# Reading an antibody interface on a DUF465 protein

The binder, an antibody Fv, covers a stretch of helix and the loop after it on a DUF465 domain-containing protein from Hyphomicrobiales. This surface mixes charged and hydrophobic side chains, with the target's N-terminal segment alongside.

Target sequence: MSLSSHDLVEEFPGQAEQIRDLAAADLHFSNAVAAYTEVNREVLRIESEMEPASDEYLETLKKKRLRHLDEIHEKLLRQRHTGT

Starting Fv: VH: DVQLQESGPSLVKPSQTLSLTCSVTGDSITRGVWSWIRKFPGNRLEYMGYVRGSGSTLYNPSLKSRISITRDTSKNQYYLDLNSVTTEDTATYYCANNNTGYWGQGTLVTVSA VL: DIVLTQSPATLSVTPGNSVSLSCRASQSVIDILHWYQQKSHESPRLLIKFASESMSGIPSRFSGSGSGTDFTLSINSVETEDFGMYFCQQTRSKPSTFGGGTKLEIK

Co-folded model of the target and the binder:
């Protein structure tokens, strides 16, 4: 599983190993990380001003990114509470 | 084909305002991102800022108090104003379109007393 | 500001040989990094955007790779027309910044 995005490190400082370990053990979490990474790359390409897109499409992507981020955050919190 | 061409004075005195025009042909400046970049002696490039087709701007913070990028859509031109220049502003100035990666030929501006 | 460090500063090569140019970022730019060529008395030409996407009309001997902080522009079988300056640019974080360049010259 690839955790090549530094954006996740910025959103969850100090939790890179936890994210990597959970993604290896949990397919749904791995899918959420992959989905976040893909959507974030597209947002960053558009925001870089080097790839054209409408404001509406960019807004849609940002909402998708936030949903995936919330899912990742929620699953990380659940893992901490269960002590696993 | 999209073409960009810089024009303006080649010599500017210290403390004056450097003013340049970018003339665009082959596409409308009402779409896309339209930039100014400069190249100092010694090959160092600096991204100065841009104006979007919508009219919104972004400036490099290092130039924020001195830079203005404006446009005239009826002429399909956009402009650079750089206030209070010093000899350190001597550079080749380029206009560029971010979306296509096309740059103008560049114009050397020398700031000298 | 994100600092891009290009190495080597000068690269001497005999035409026909292959070379690799390095660009290292002070923090991750993911793949939001672009490569330009500037020959003497010409404007910069965008070769590669987003680390590895070749622009239309760029010879296939140019290719880009890398992600995060380490990026490479590769030129297979350098031709005499390839000599000049090469710059990387990041547009991940504002303000956009450029590397200091690598001069590719004939050996």
């Amino acid at each position: 599983m690839s955790l090549s995005s530094h954006d996740l490190v910025e959103e969850f400082p100090g939790q890179a190993e936890q994210i990597r370990d959970l993604a290896a053990a949990d397919l749904h979490f791995s899918n959420a990380v992959a989905a976040y990474t893909e959507v974030n790359r597209e947002v960053l390409r558009i925001e870089s001003e080097m790839e054209p897109a409408s404001d509406e499409y960019l807004e849609t992507l940002k909402k998708k990114r936030l949903r995936h981020l919330d899912e990742i955050h929620e699953k990380l919190l659940r893992q901490r509470h269960t002590g696993t | 084909d999209v073409q960009l061409q810089e024009s303006g004075p080649s010599l500017v005195k210290p403390s004056q305002t450097l003013s340049l025009t970018c003339s665009v042909t082959g596409d409308s400046i009402t779409r896309g991102v339209w930039s100014w970049i400069r190249k100092f002696p010694g090959n160092r490039l600096e991204y100065m800022g841009y104006v979007r087709g919508s009219g919104s701007t972004l400036y490099n913070p290092s130039l924020k108090s001195r830079i203005s990028i404006t446009r005239d859509t009826s002429k399909n031109q956009y402009y650079l104003d750089l206030n209070s220049v010093t000899t350190e502003d001597t550079a080749t100035y380029y206009c560029a379109n971010n979306n296509t990666g096309y740059w103008g030929q560049g114009t050397l501006v020398t700031v000298s007393a | 500001d994100i600092v891009l460090t290009q190495s080597p500063a000068t690269l001497s090569v005999t035409p026909g040989n292959s070379v690799s140019l390095s660009c290292r970022a002070s923090q991750s730019v993911i793949d939001i990094l672009h490569w330009y060529q500037q020959k003497s008395h010409e404007s910069p030409r965008l070769l590669i955007k987003f680390a590895s996407e070749s622009m239309s009309g760029i010879p296939s001997r140019f290719s880009g790779s890398g992600s995060g902080t380490d990026f490479t522009l590769s030129i297979n079988s350098v031709e005499t027309e390839d000599f000049g300056m090469y710059f990387c640019q990041q547009t991940r974080s504002k303000p956009s910044t450029f590397g200091g360049g690598t001069k590719l010259e004939i050996k």

All structures and binding effects here are computed, and none is measured. H: and L: mark the antibody's heavy and light chains, and unprefixed residues are the target's. Numbering is sequential along each chain, not by an antibody scheme. Each mutant is compared with the parent sequence, the best design so far.

## H:N98S + L:F50N

H:N98 grazes E49 and M50, while the L:F50 ring rests against R45, M50 and E51. What happens with smaller polar residues at both?

Prediction: The pair is expected to hurt greatly. No reliable bound structure emerges, so the cause is uncertain, though asparagine offers little of the ring's hydrophobic surface.

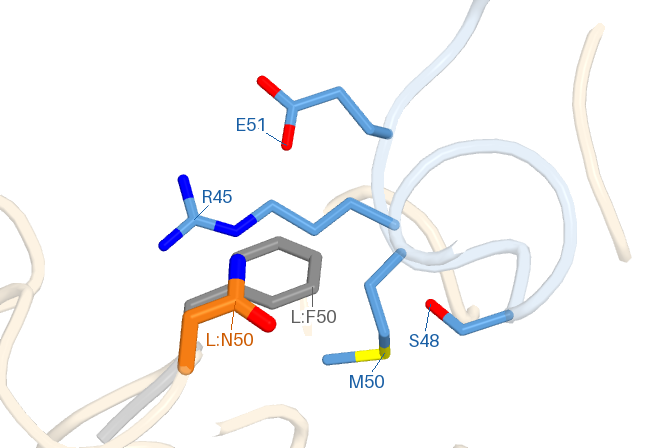
L:F50N near R45, S48, M50 and E51, with the old side chain gray, the new one orange and target residues blue. These views use one predicted model apiece and draw its polar contacts as dashes; some don't hold up in repeat predictions, and the text doesn't count them.

## H:N98L + L:I32V + L:F50V

This mutant changes the same positions, plus L:I32, which leans on L44. Can aliphatic side chains serve?

Prediction: They are expected to hurt badly, again without a dependable binding mode. Valine may be too short at either light-chain site.

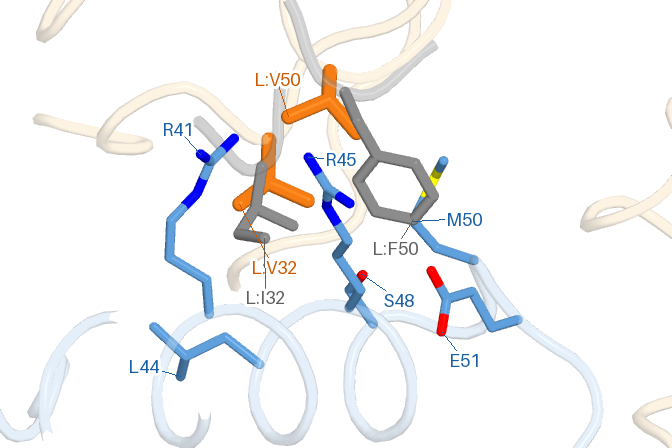
L:F50V and L:I32V near R41, L44, R45 and M50.

## L:F50H + L:E53T + L:T91A

Beside L:F50, L:E53 forms a salt bridge with R45, and L:T91 touches S48 and M50. How do histidine, threonine and alanine compare?

Prediction: These substitutions are expected to hurt severely, and the complex cannot be modelled with confidence. Histidine keeps a ring, but a polar one, and the lost charge and hydroxyl could also matter.

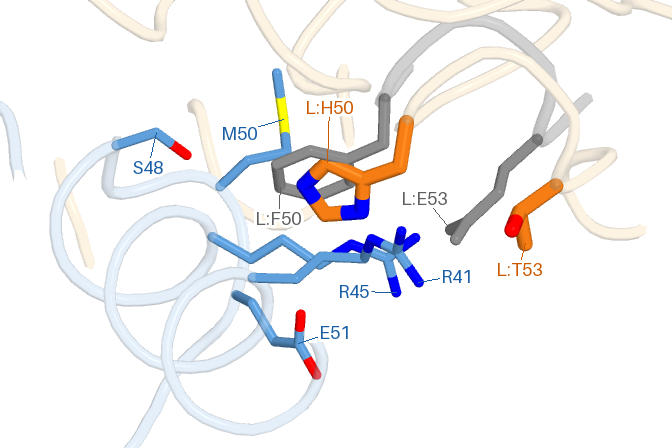
L:F50H and L:E53T near R41, R45, M50 and E51.

## H:Y50R + H:N99H + L:D31E

H:Y50 hydrogen-bonds to E49, H:N99 brushes E49, M50 and P52, and L:D31 pairs with R41. What do these replacements bring?

Prediction: Together they are expected to help, and this mutant becomes the parent sequence. H:R50 makes a salt bridge with E49, and L:E31 keeps the one with R41. H:H99 hydrogen-bonds to the E49 backbone and lies against M50 and P52, while L:L46 also reaches M50. A closer fit around the loop is a plausible reason, but no substitution is isolated.

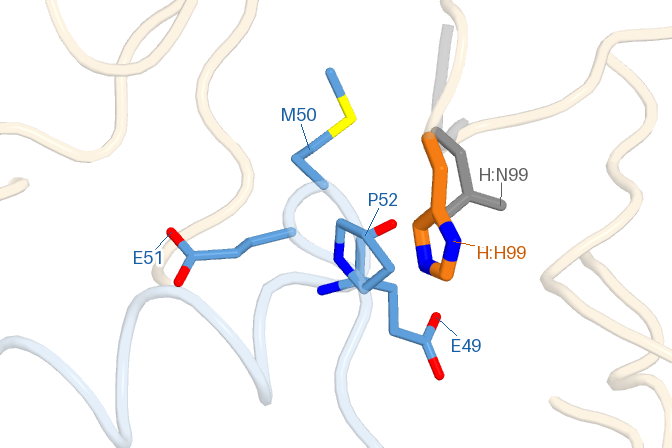
H:N99H near E49, M50, E51 and P52.

## H:H99Y + L:F50D + L:T91D

H:H99, L:F50 and L:T91 all touch M50. How does it take to a tyrosine and two aspartates?

Prediction: The mutant is expected to hurt heavily and gives no trustworthy complex. Burying carboxylates beside a methionine is probably costly, and tyrosine may crowd the loop.

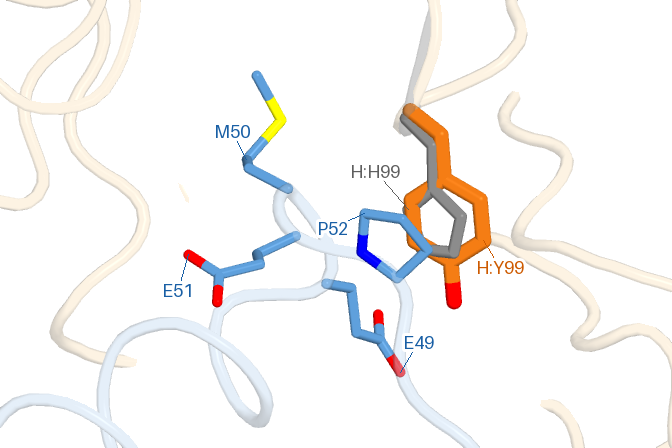
H:H99Y, laid onto the parent's pose, near E49, M50, E51 and P52.

## H:R50Y + L:V29I + L:S93I

H:R50 pairs with E49, whereas L:V29 and L:S93 make no lasting target contact. What follows from restoring tyrosine and adding isoleucines?

Prediction: Little change is expected, so the parent stays. H:Y50 hydrogen-bonds to E49, neither isoleucine engages the target, and L:L46 leaves M50. A neutral donor seems able to serve E49 here.

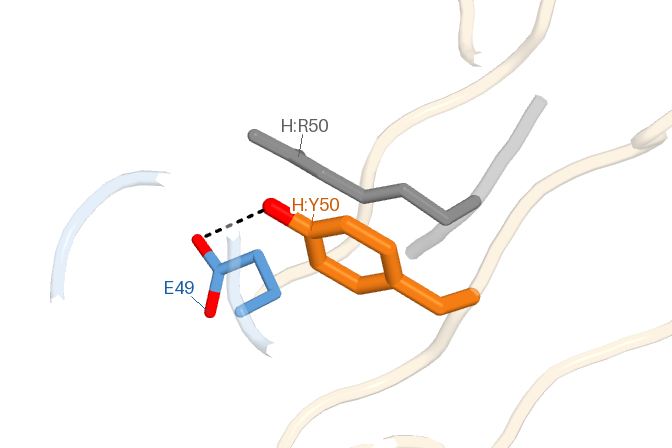
H:R50Y beside E49.

## L:E53D + L:T91S

L:E53 pairs with R45, and L:T91 meets S48 and M50. Does trimming a carbon from each matter?

Prediction: The effect is expected to be neutral, and neither is kept. L:D53 retains the R45 salt bridge, and L:E31 adds one. L:S91 touches S48 but no longer M50. Preserving the charge and hydroxyl may be enough.

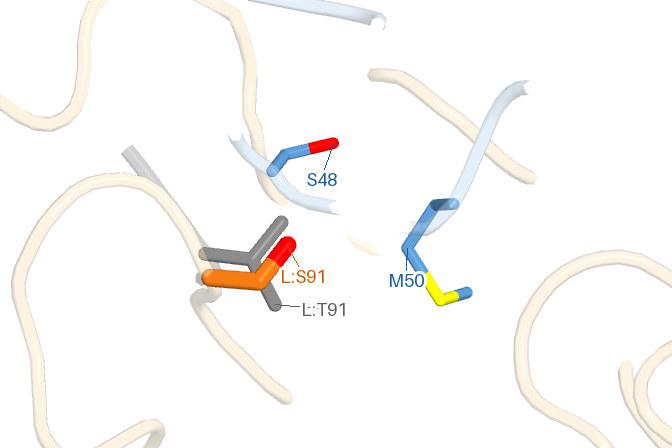
L:T91S near S48 and M50.

## H:R52K + L:E31Q

H:R52, initially paired with E49, forms a salt bridge with D55 in the current parent. L:E31 forms one with R41. What if the first becomes lysine and the second loses its charge?

Prediction: This pair is expected to help and joins the parent sequence. H:K52 holds D55, L:Q31 has no persistent contact, and L:T91 gains a hydrogen bond to the S48 backbone. That bond may contribute, but the contacts do not clearly explain the gain.

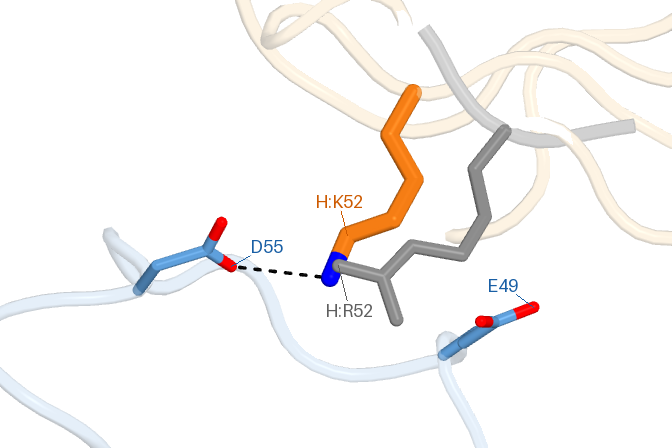
H:R52K near E49 and D55.

## H:L58Y + L:S28Y

Neither H:L58 nor L:S28 consistently touches the target. What do tyrosines do there?

Prediction: They are expected to make little difference and are not retained. Although L:I30 now meets L44, neither ring finds a partner, which may explain the result.

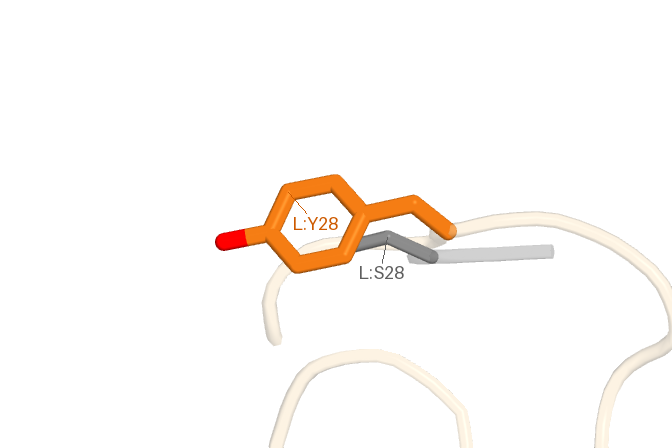
L:S28Y, with no target residue close enough to draw.

## L:S28Y + L:I30A

In the parent, L:S28 is clear of the target and L:I30 skims S5 and L44. How does the tyrosine fare with a smaller neighbor?

Prediction: Binding is expected to stay about level, and the parent stands. L:Y28 hydrogen-bonds to the backbone of target L3 and touches target L3 and H6, while L:A30 makes only glancing contact. L:I32 gains R45 and L:R92 gains L44, but losing the L:L46 contact with M50 and the L:T91 bond to S48 may offset these additions.

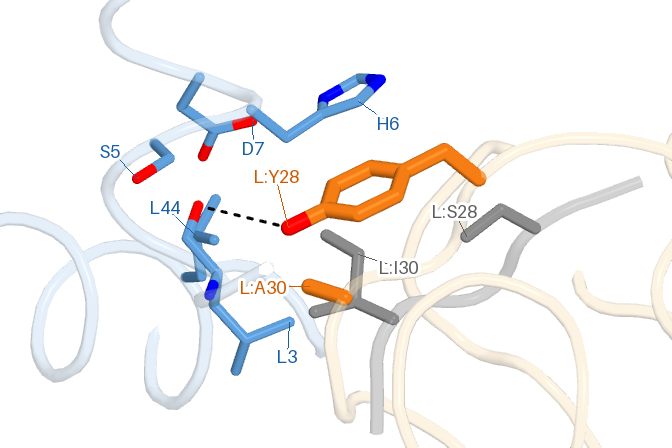
L:S28Y and L:I30A near target L3, S5, H6, D7 and L44.

## H:S54M + L:I32A

H:S54 sits at the fringe of D55, and L:I32 rests on L44. What comes of enlarging one and shrinking the other?

Prediction: The mutant is expected to hurt. Neither new residue holds a contact, and the L:T91 bond to S48 disappears, although H:K52 gains E49. Alanine is probably too short to cover L44.

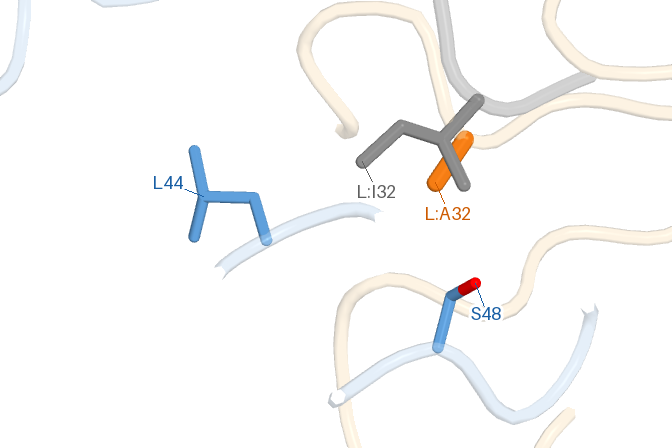
L:I32A near L44 and S48.

## H:S54A + L:F50L + L:R92K

H:S54 grazes D55, L:F50 covers R45, M50 and E51, and L:R92 hydrogen-bonds to the S4 backbone. Can alanine, leucine and lysine stand in?

Prediction: They are expected to hurt. L:L50 touches L44, R45 and M50 and bonds to R41 through its backbone. L:K92 moves to target S2 and L3, and H:A54 makes no stable contact. H:K52 trades D55 for E49, L:I32 leaves L44, and L:K49 loses its bond to the M50 backbone. The interface appears to shift into a poorer fit.

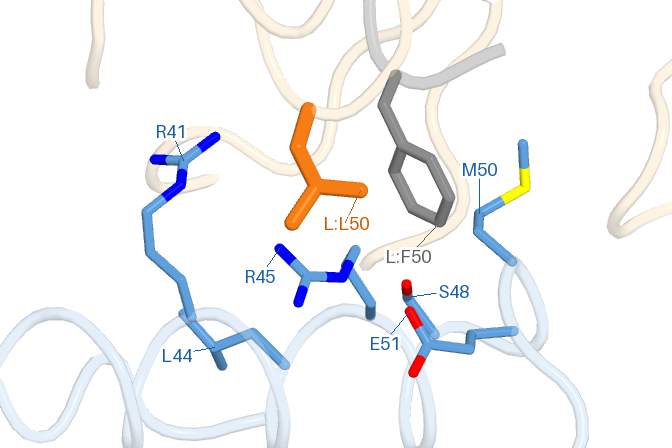
L:F50L near R41, L44, R45, M50 and E51.

## H:R50T + L:F50W + L:S93N

H:R50 pairs with E49, L:F50 spans R45, M50 and E51, and L:S93 has no regular partner. How does a larger ring fare alongside two small polar residues?

Prediction: This combination is expected to hurt. H:T50 hydrogen-bonds to E49, L:N93 touches S2, and L:W50 covers R45, S48 and M50. H:H99 loses M50 and L:I32 loses L44, so the bulkier ring may displace its neighbors, though the lost charge could contribute.

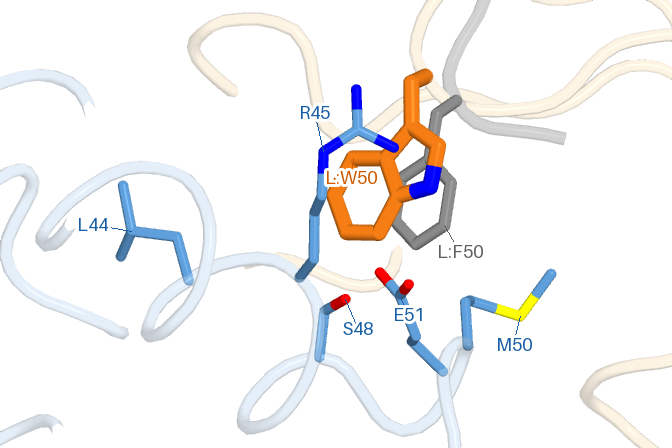
L:F50W near L44, R45, S48, M50 and E51.

## H:R50Y + L:K94P

H:R50 forms a salt bridge with E49, while L:K94 only brushes E47 and E49 in this parent. What happens when both give up their charge?

Prediction: The pair is expected to hurt greatly. H:Y50 hydrogen-bonds to E49, and L:P94 touches M1. H:K52 switches from D55 to E49, L:L46 leaves M50, and L:K49 comes close to the like-charged R45. Since H:Y50 was tolerated earlier, suspicion falls on proline reshaping its loop, or on removing both positive charges near E49.

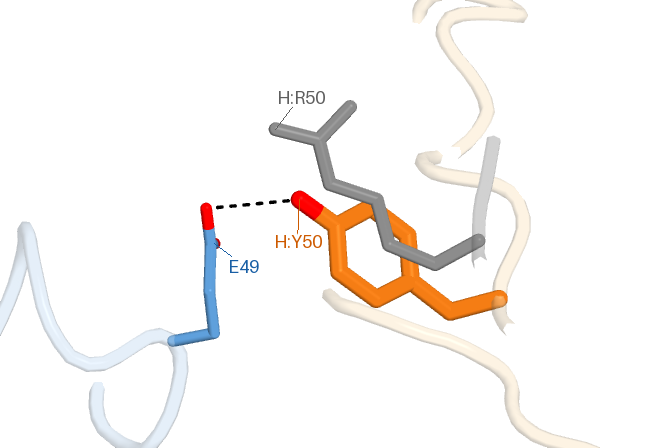
H:R50Y next to E49.

## L:E53T + L:T91N

L:E53 now pairs with both R41 and R45. L:T91 bonds to the S48 backbone and touches S48 and M50. Can other polar residues fill these roles?

Prediction: The substitutions are expected to hurt. L:T53 makes no lasting contact, and L:N91 stays against S48 and M50 without the hydrogen bond. The H:K52 link to D55 and the L:L46 contact with M50 also go. Leaving the arginines without their acidic partner is a likely cost.

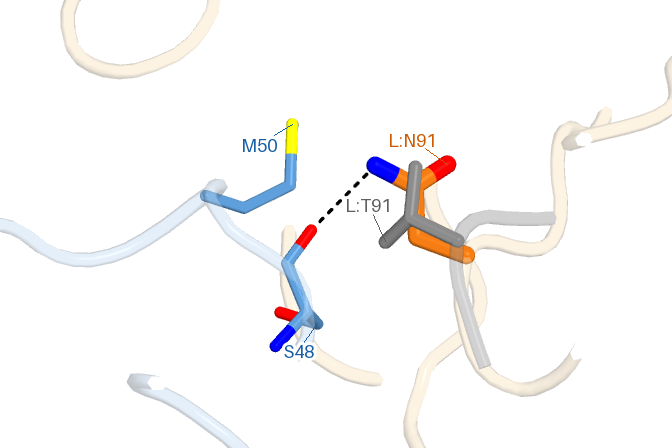
L:T91N near S48 and M50.

## What this target wants from a binder

The best design carries H:Y50R + H:R52K + H:N99H + L:D31Q. It is predicted to bind far better than the starting Fv, with moderate confidence in the modelled interface.

Final Fv: VH: DVQLQESGPSLVKPSQTLSLTCSVTGDSITRGVWSWIRKFPGNRLEYMGRVKGSGSTLYNPSLKSRISITRDTSKNQYYLDLNSVTTEDTATYYCANNHTGYWGQGTLVTVSA VL: DIVLTQSPATLSVTPGNSVSLSCRASQSVIQILHWYQQKSHESPRLLIKFASESMSGIPSRFSGSGSGTDFTLSINSVETEDFGMYFCQQTRSKPSTFGGGTKLEIK

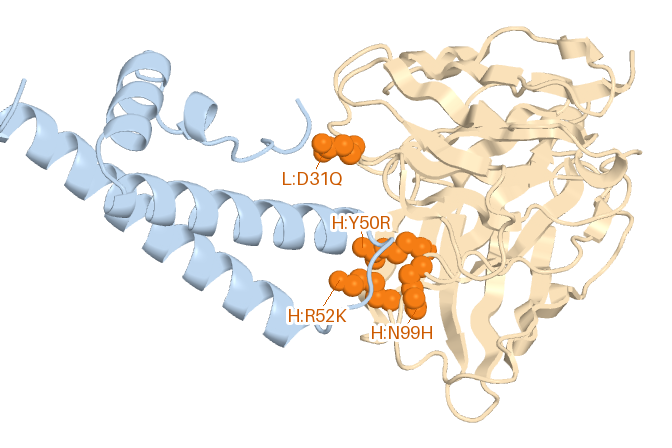
The final complex, with the target pale blue, the binder pale orange and side chains that differ from the start as orange spheres.

The predictions favor enclosing M50 with L:F50, H:H99, L:H34, L:L46, L:K49 and L:T91. Phenylalanine looks best at L:50, since every mutant replacing it fares worse, though each carries other substitutions too. They also favor an isoleucine-sized hydrophobe at L:32 for L44, and a small hydroxyl side chain at L:91 for S48.

Around this center, the preferred designs place an acid at L:53 facing R41 and R45, lysine at H:52 facing D55, and arginine at H:50 facing E49, where tyrosine can serve in some settings. An acid at L:31 appears unnecessary, and added bulk at the rim brings no predicted gain.

The predictions argue against small or polar residues at L:50, carboxylates beside M50, shortening L:I32, neutralizing L:E53, and combining proline at L:94 with the loss of H:R50.